# A minibinder against the cobalamin biosynthesis protein CobU

The starting design is an 85-residue minibinder that lays its first helix, two strands and its C-terminal loop against CobU from Eubacteriales.

Target sequence: MELIIGGAYQGKLRYVRKKFNLNDEEILFCNEQNPEGKRAVCGFHLLVRQWLVDGLIPLEETRKISAEIIICDEIGNGIVPMDSFERQWREECGRCCTALAKKADTVTRIFCSLPTKIKG

Starting binder sequence: SSLDKLILRMESLFLDLAKGYTGSKTVEYIVEDDEYKVILLTKREYDEERKVYYFPGKVIIYKDGEKIIENSGKYYPNGYYYSNQ

Co-folded model of the target and the binder:
């Protein structure tokens, strides 16, 4: 499994499309919620958010994802929100991303369209 | 690679800037070693479409004095509202 991380709008999806030669049918886009049958998940942080809204346990749902490629915004790097749900989402994304990084063959960070391999 | 370390250091400097900078002037950061020089140019701008401030940026990389990369990007410090895109 390949994990791609970085802030919003750093070029993560563009990088993944080009590197893995993915077509749109293979990608779960940020406005979609069912990762079953997808090779790549775009916006994993948004799946975590929906799981919290649905009362699910994000770490347990994370284990069910079989996608080869996972793209996640690092939402913990910005301004700390005052709202308790937003803080919970930020914390759960961090926990899930750490679990994914332990499982991943590679971890790549994207900053301003520049890939940096952190693991693998 | 030494370049990877410079890029990660540059990102750290940029994220720290974006958390607290309220000025309007262009900011320049430079990180370098014997082989590479990484320059970030950014400024605080207002995004009319999204109704928030953000940081458009340009990263320029030189290897042994020759420009090898010039990339653009942007960062929104209020992150959540833009993570749906």

All structures here are computed, and each mutation's effect is inferred from a prediction, not a measurement.

On the binder's helix, Glu11 forms a salt bridge with target Arg109, close to the like-charged target Glu74. Binder Glu11 and Phe14 touch target Phe111, while binder Ile7, Val59, Ile61 and Ile69 gather around target Leu114. The C-terminal loop reaches target Tyr9 and Ile79.

Each design is compared with the reference, the best design so far. Mutations are always in the binder, and target residues are labelled as such.

## Tyr81→Gly + Gln85→Asn

This variant is a stronger predicted binder than the starting design and becomes the reference. Loop residue Tyr81 has no stable contact, whereas Gly81 grazes target Ala8, Tyr9 and Asp73; Asn85 keeps the contact with target Tyr9. Binder Tyr82 and Asn84 now reach target Trp89 and Cys42, respectively. Glycine's flexibility may let the loop settle, though neither mutation is tested alone.

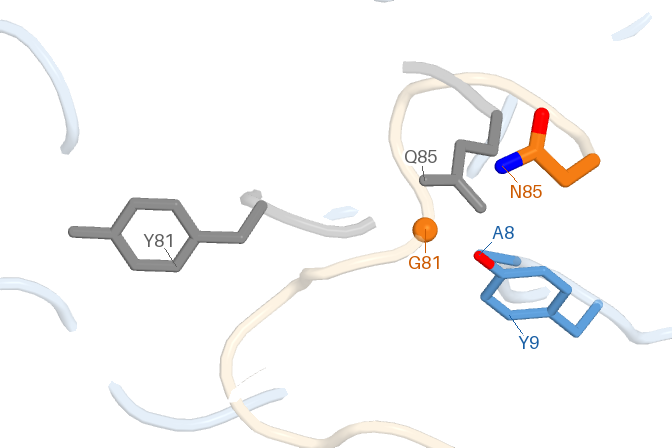
Gln85→Asn + Tyr81→Gly beside target Ala8 and Tyr9, with old side chains gray, new ones orange and target residues blue. Each close-up shows one of several predicted models, with close polar atoms joined by dashes; the description keeps to bonds found in a majority of the models.

## Lys19→Pro + Pro77→Glu

In the model, this pair leaves the binder worse at binding CobU. Glu77 preserves the loop's backbone hydrogen bond to target Ile79, but Pro19 loses lysine's faint contacts, and binder Phe14 comes off target Phe111. Proline lacks a backbone NH and may distort the helix.

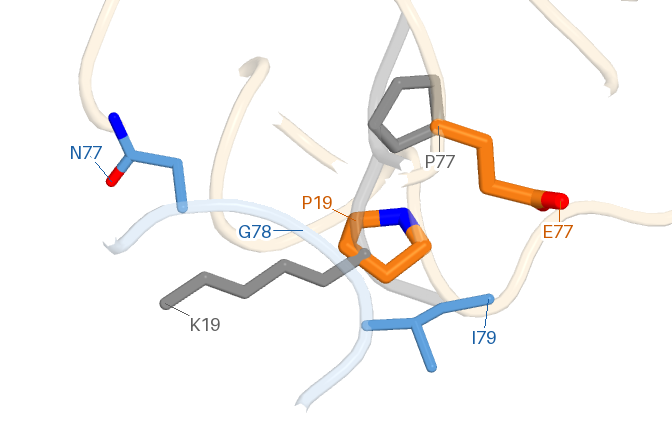
Pro77→Glu + Lys19→Pro with target Asn77, Gly78 and Ile79.

## Glu11→Lys + Lys19→Arg

These helix mutations seem to hurt predicted binding badly, and the model cannot place the binder reliably. Arg19 is a conservative change at a marginal contact. The likelier cause is Lys11, which replaces the salt bridge partner of target Arg109 with a positive charge.

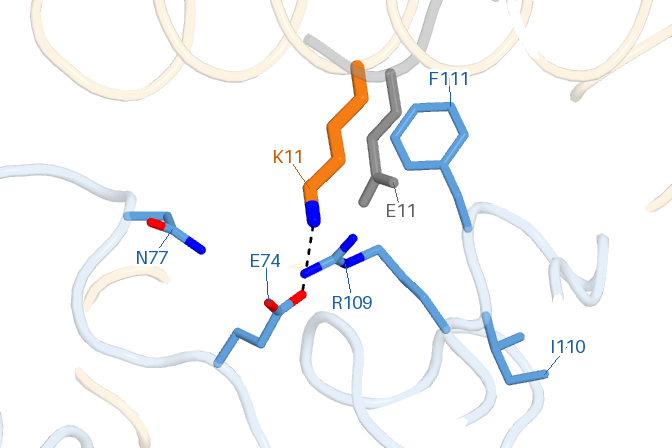
Glu11→Lys with target Glu74, Arg109 and Phe111.

## Glu11→Phe + Asn84→Lys

Set against the reference, this variant is a weaker predicted binder. Phe11 still lies against target Arg109 and Phe111 but cannot form the salt bridge, and Lys84 gives up the loop's contacts with target Cys30 and Cys42. The binder shifts, and its Pro77 leaves target Ile79.

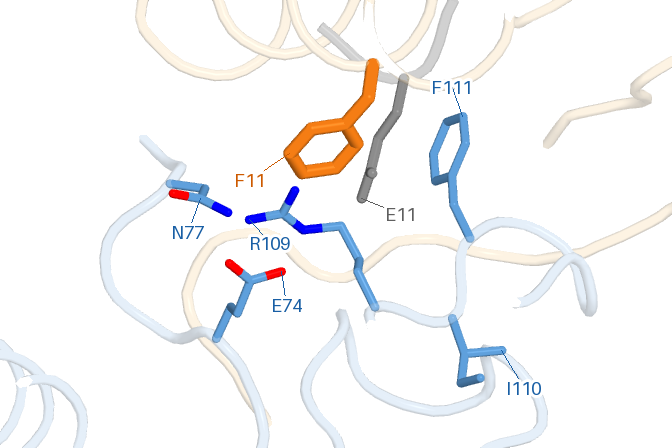
Glu11→Phe with target Glu74, Arg109 and Phe111.

## Lys19→Gln + Tyr80→Phe + Tyr82→Thr

The model suggests poorer binding with these mutations. Positions 19 and 80 touch the target only lightly before and after. The clearest change is in the loop at 82, where tyrosine rests against target Trp89 and the smaller threonine meets target Leu46 instead. Losing that aromatic pairing may contribute.

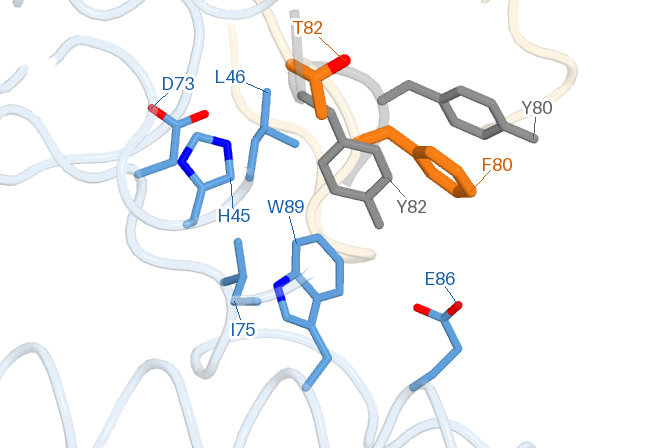
Tyr82→Thr + Tyr80→Phe with target His45, Leu46 and Trp89.

## Asp4→Glu + Glu11→Asp

Predicted binding suffers greatly, with no dependable placement of the binder. Both helix residues keep their charge, but the side chain at target Thr116 lengthens and the one at target Arg109 shortens. Aspartate may be too short to bridge to the arginine while also touching target Phe111.

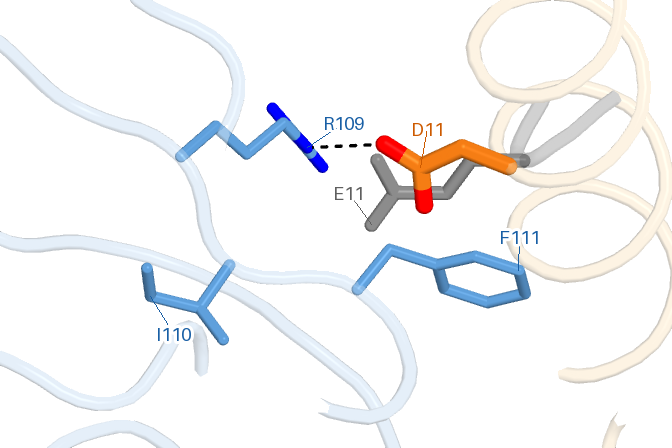
Glu11→Asp with target Arg109, Ile110 and Phe111.

## Glu11→Lys + Leu15→Gln

This variant is a far weaker predicted binder, and its position on CobU is uncertain. Leu15, a helical turn from Glu11, normally meets target Asn77. Since Lys11 now fares badly with different partners, suspicion falls on the charge reversal, though Gln15 may add to it.

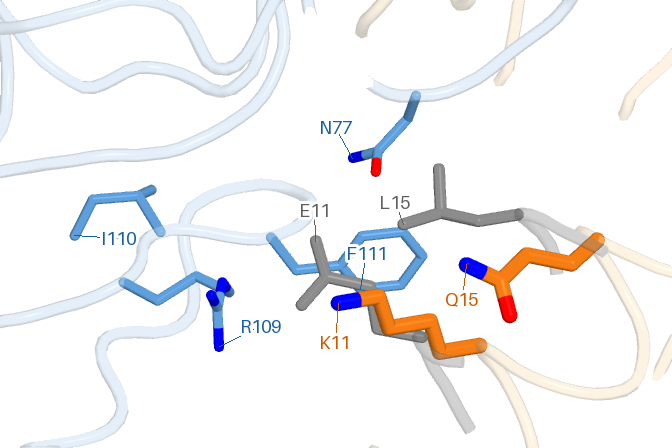
Glu11→Lys + Leu15→Gln with target Asn77, Arg109 and Phe111.

## Asp4→Glu + Arg50→Glu

In the model, the binder appears worse at binding with this pair. Glu4 touches target Thr116 just as aspartate does. Glu50, in a loop, loses arginine's hydrogen bond to target Tyr9, and binder Asn84 slips off target Cys42, so position 50 is the more plausible cause.

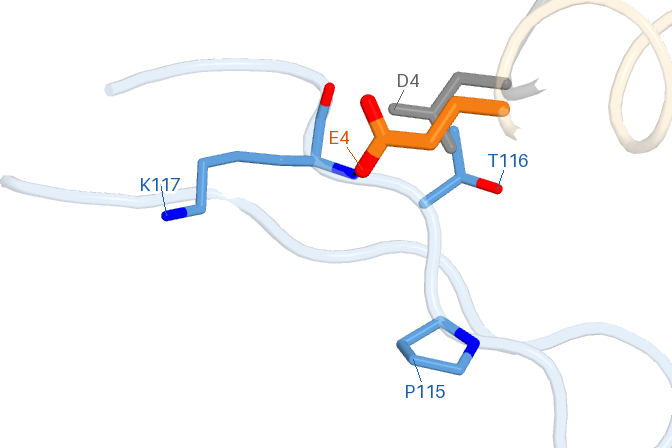
Asp4→Glu with target Pro115, Thr116 and Lys117.

## Asp4→Glu + Val59→Ala

This pair seems very damaging to predicted binding, leaving no trustworthy complex. Val59, on the third strand, sits against target Cys112 and Leu114, and alanine would leave a gap there. Glu4 still permits docking in the previous design, which points toward Ala59.

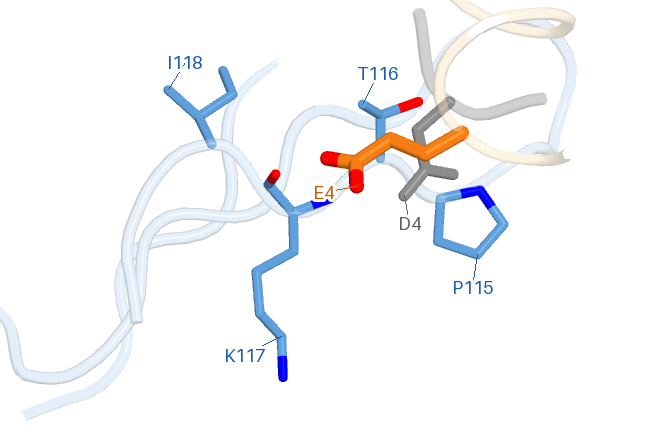
Asp4→Glu with target Thr116, Lys117 and Ile118.

## Asp4→Asn + Glu11→Gln + Tyr82→Phe

Compared with the reference, this is a much weaker predicted binder that the model cannot dock convincingly. Phe82 retains the ring that meets target Trp89, while the amides remove negative charges beside target Thr116 and Arg109. Gln11 has glutamate's shape, hinting that the charge itself matters.

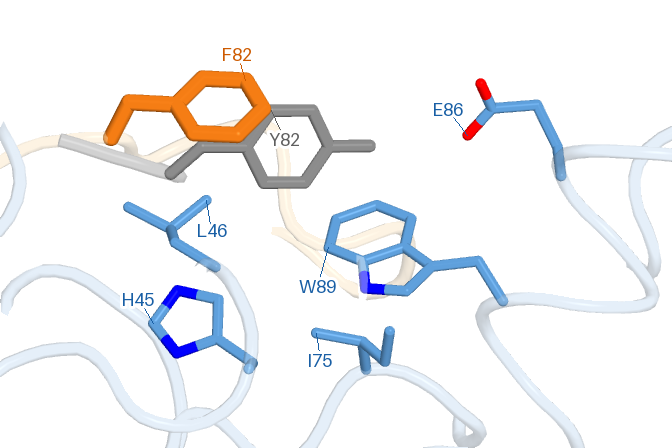
Tyr82→Phe with target Leu46, Ile75 and Trp89.

## Leu8→Gln + Pro77→Thr + Gly81→Asn

Together, these mutations appear to worsen modelled binding. Asn81 gains hydrogen bonds to target His45 and Asp73, but binder Tyr82 and Asn84 lose contacts. Gln8, in the helix, loses leucine's contact with target Ile118, and Thr77 retains only its backbone bond to target Ile79. The new hydrogen bonds apparently do not repay the lost packing.

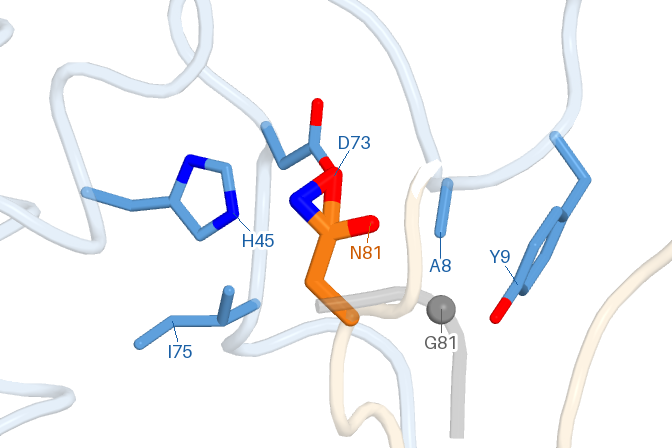
Gly81→Asn with target Ala8, His45 and Asp73.

## Asp4→Gly + Glu11→Ile + Tyr82→Ala

These changes seem to hurt predicted binding. Ile11 touches target Arg109 and Phe111 without a salt bridge, Gly4 only brushes target Thr116, and Ala82 trades target Trp89 for packing and a backbone hydrogen bond at target Tyr9. As in the Phe11 design, the binder shifts and leaves target Ile79; its Ile7 also loses target Leu114.

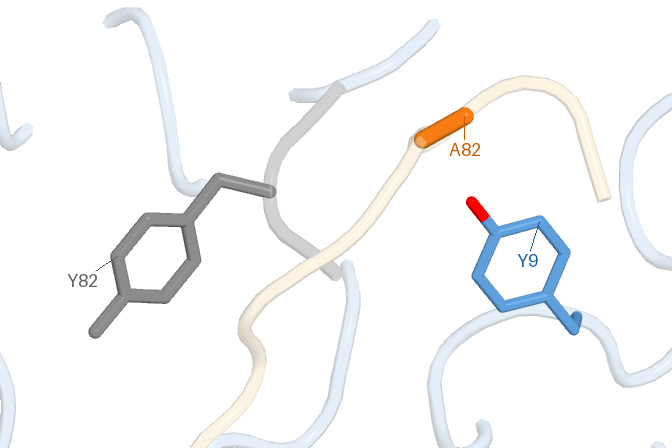
Tyr82→Ala beside target Tyr9, with the old binder laid onto the new pose.

## Glu11→Met + Val59→Ile + Ser72→Thr

This variant is predicted to bind far more weakly, with no reliable docked arrangement. Met11 removes the salt bridge, Ile59 adds bulk against target Cys112 and Leu114, and Thr72 alters a slight strand contact with target Cys112. Other hydrophobic residues at 11 allow docking, so crowding at 59 may contribute.

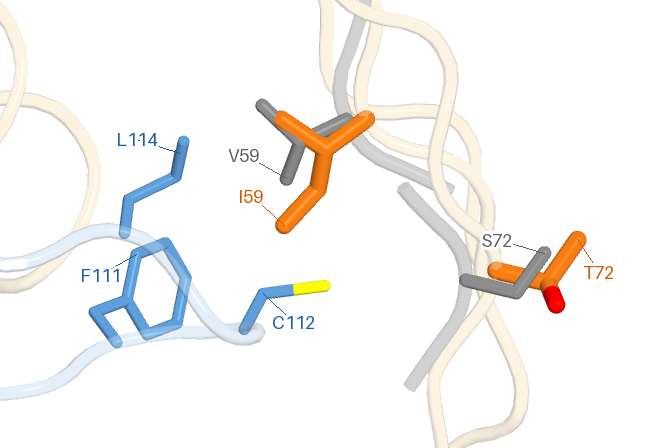
Val59→Ile + Ser72→Thr with target Phe111, Cys112 and Leu114, the variant laid onto the earlier design's pose.

## Asp4→Thr + Met10→Tyr

The model suggests much poorer binding and finds no convincing fit. Asp4 contacts target Thr116, and Met10 only skims target Phe111. Threonine is less suited to a helix and tyrosine is bulky, but these modest contacts do not explain so large a loss.

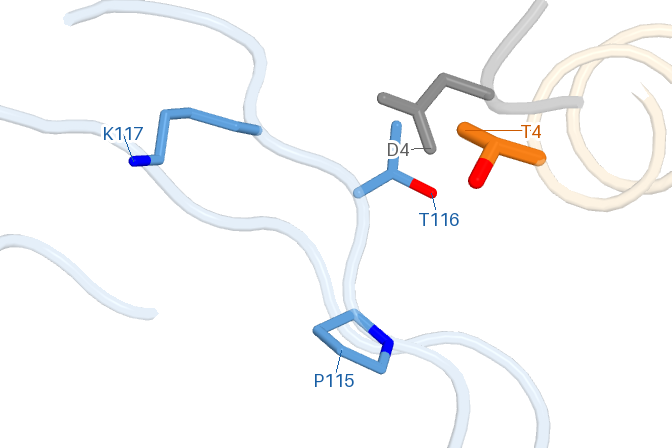
Asp4→Thr with target Pro115, Thr116 and Lys117.

## Pro56→Leu + Gly73→Ala

This pair seems to help predicted binding and becomes the reference. On the fourth strand, Ala73 turns glycine's glancing contact with target Cys112 into real packing, although binder Lys74 loses target Tyr9. Position 56 has no lasting target contact either way. The added methyl may fill a gap, or Leu56 may make a more regular third strand than proline.

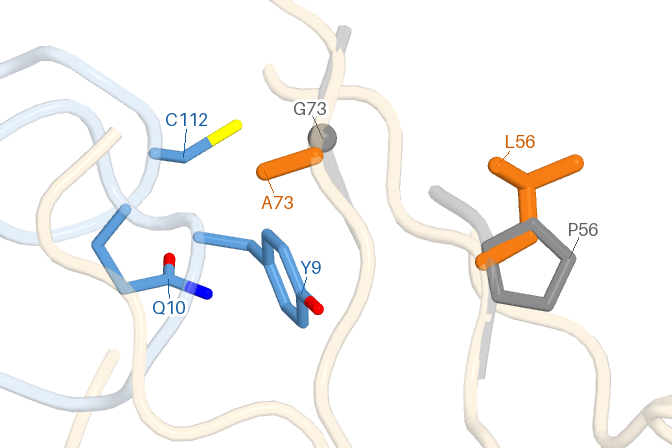
Gly73→Ala + Pro56→Leu with target Tyr9, Gln10 and Cys112.

## Leu15→Glu + Ser83→Lys

Against the new reference, this variant is a far weaker predicted binder and cannot be placed with confidence. Leu15 lightly touches target Asn77 and Arg109, and loop residue Ser83 lightly touches target Ala8, Tyr9 and Asp73. Both become charged, and lysine may lack room, but those faint contacts cannot establish the cause.

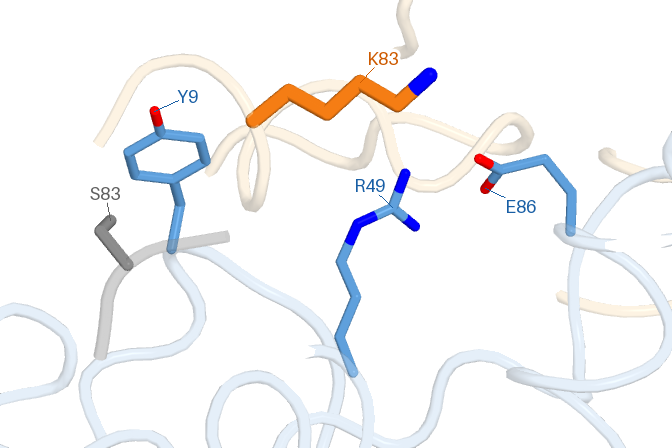
Ser83→Lys with target Tyr9, Arg49 and Glu86, the variant laid onto the earlier design's pose.

## Asp4→Ser + Gly57→Ile + Asn78→Asp

In the model, these mutations leave the binder better at binding, and the design becomes the reference. Gly57, on the third strand, only grazes target Cys112; Ile57 nestles against target Phe111, as binder Leu40 now does too. Ser4 loosens contact with target Thr116, and Asp78 stays marginal at target Ile79. Fuller hydrophobic cover of the phenylalanine is a plausible, though not isolated, explanation.

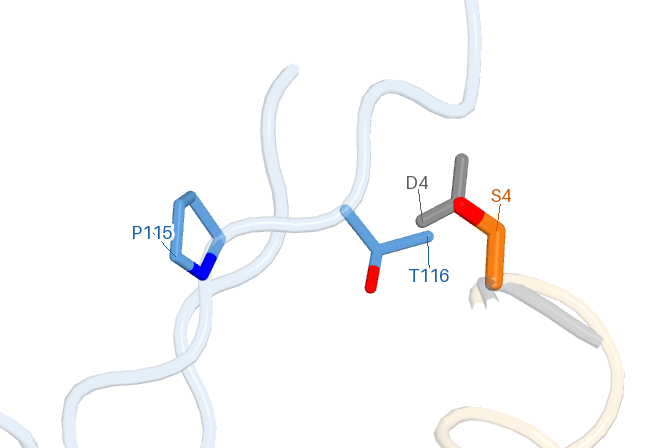
Asp4→Ser with target Pro115 and Thr116.

## Glu35→Lys + Val52→Ala

These mutations seem not to matter for predicted binding, and the reference stays. Neither loop position 35 nor strand position 52 holds a target contact before or after, which probably explains why even a charge reversal is tolerated.

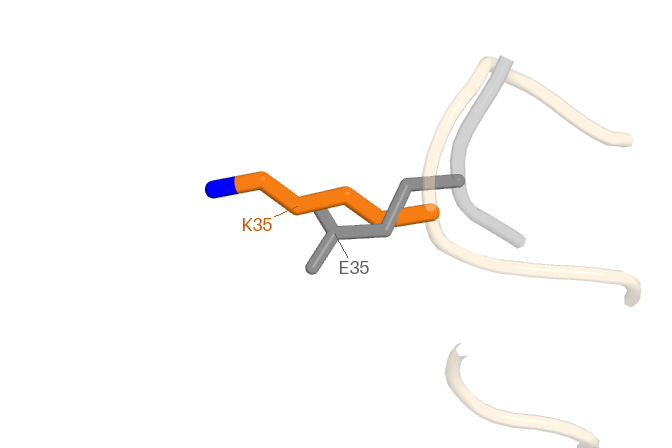
Glu35→Lys, with no target residue close enough to be drawn.

## Ser72→Leu + Pro77→Val

This variant is a roughly equivalent predicted binder and is not carried forward. Leu72, like serine, only skims target Cys112. Val77 loses both the packing and the backbone hydrogen bond to target Ile79 and merely brushes target Gly78, suggesting that this loop contact is dispensable here.

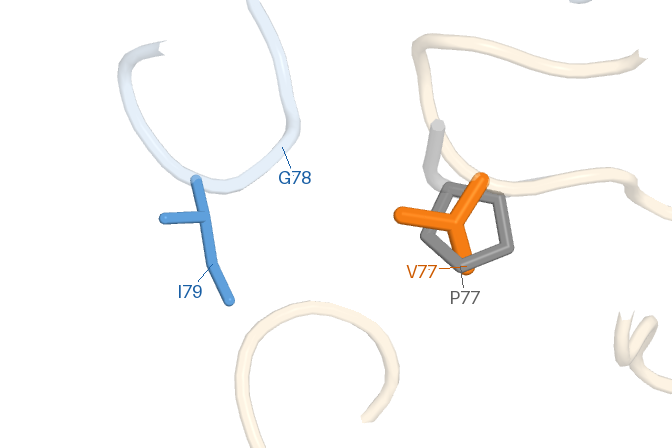
Pro77→Val with target Gly78 and Ile79.

## The final design and what CobU asks of a binder

The best design carries Asp4→Ser + Pro56→Leu + Gly57→Ile + Gly73→Ala + Asn78→Asp + Tyr81→Gly + Gln85→Asn. It is predicted to bind far better than the starting design, through a confidently modelled interface.

Final binder sequence: SSLSKLILRMESLFLDLAKGYTGSKTVEYIVEDDEYKVILLTKREYDEERKVYYFLIKVIIYKDGEKIIENSAKYYPDGYGYSNN

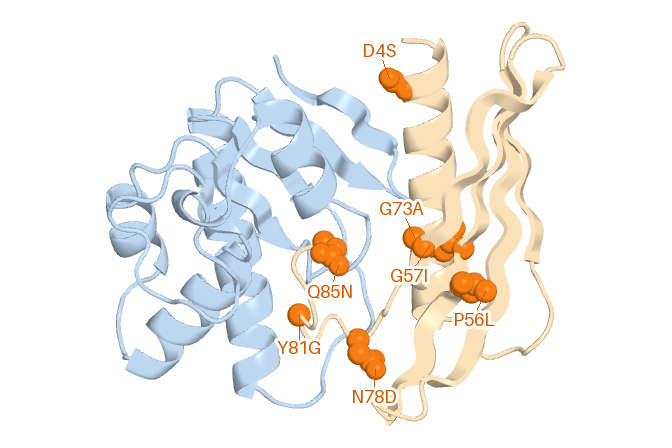
The whole final complex, with the target pale blue, the binder pale orange and side chains that differ from the start as orange spheres.

The predictions favor hydrophobic cover over target Phe111, Cys112 and Leu114. Binder Phe14, Leu40 and Ile57 meet the first, Val59 and Ala73 the second, and Ile7, Val59, Ile61 and Ile69 the third. Binder Asn71 adds a hydrogen bond to the backbone of target Cys112, and binder Leu8 covers target Thr116 and Ile118.

They also favor glutamate at binder position 11, facing target Arg109, despite nearby target Glu74. Every design replacing it fares worse, although each carries other mutations. Around target Tyr9, the favored arrangement has Arg50 making a hydrogen bond, Tyr76 packing, and compact loop residues at Gly81, Ser83 and Asn85.

Binder positions 35, 52, 72 and 77 appear to allow some change. The predictions argue against shortening, neutralizing or reversing Glu11 and, more tentatively, against resizing Val59, putting proline in the helix, making Leu8 or Leu15 polar, or placing lysine at 83 or 84.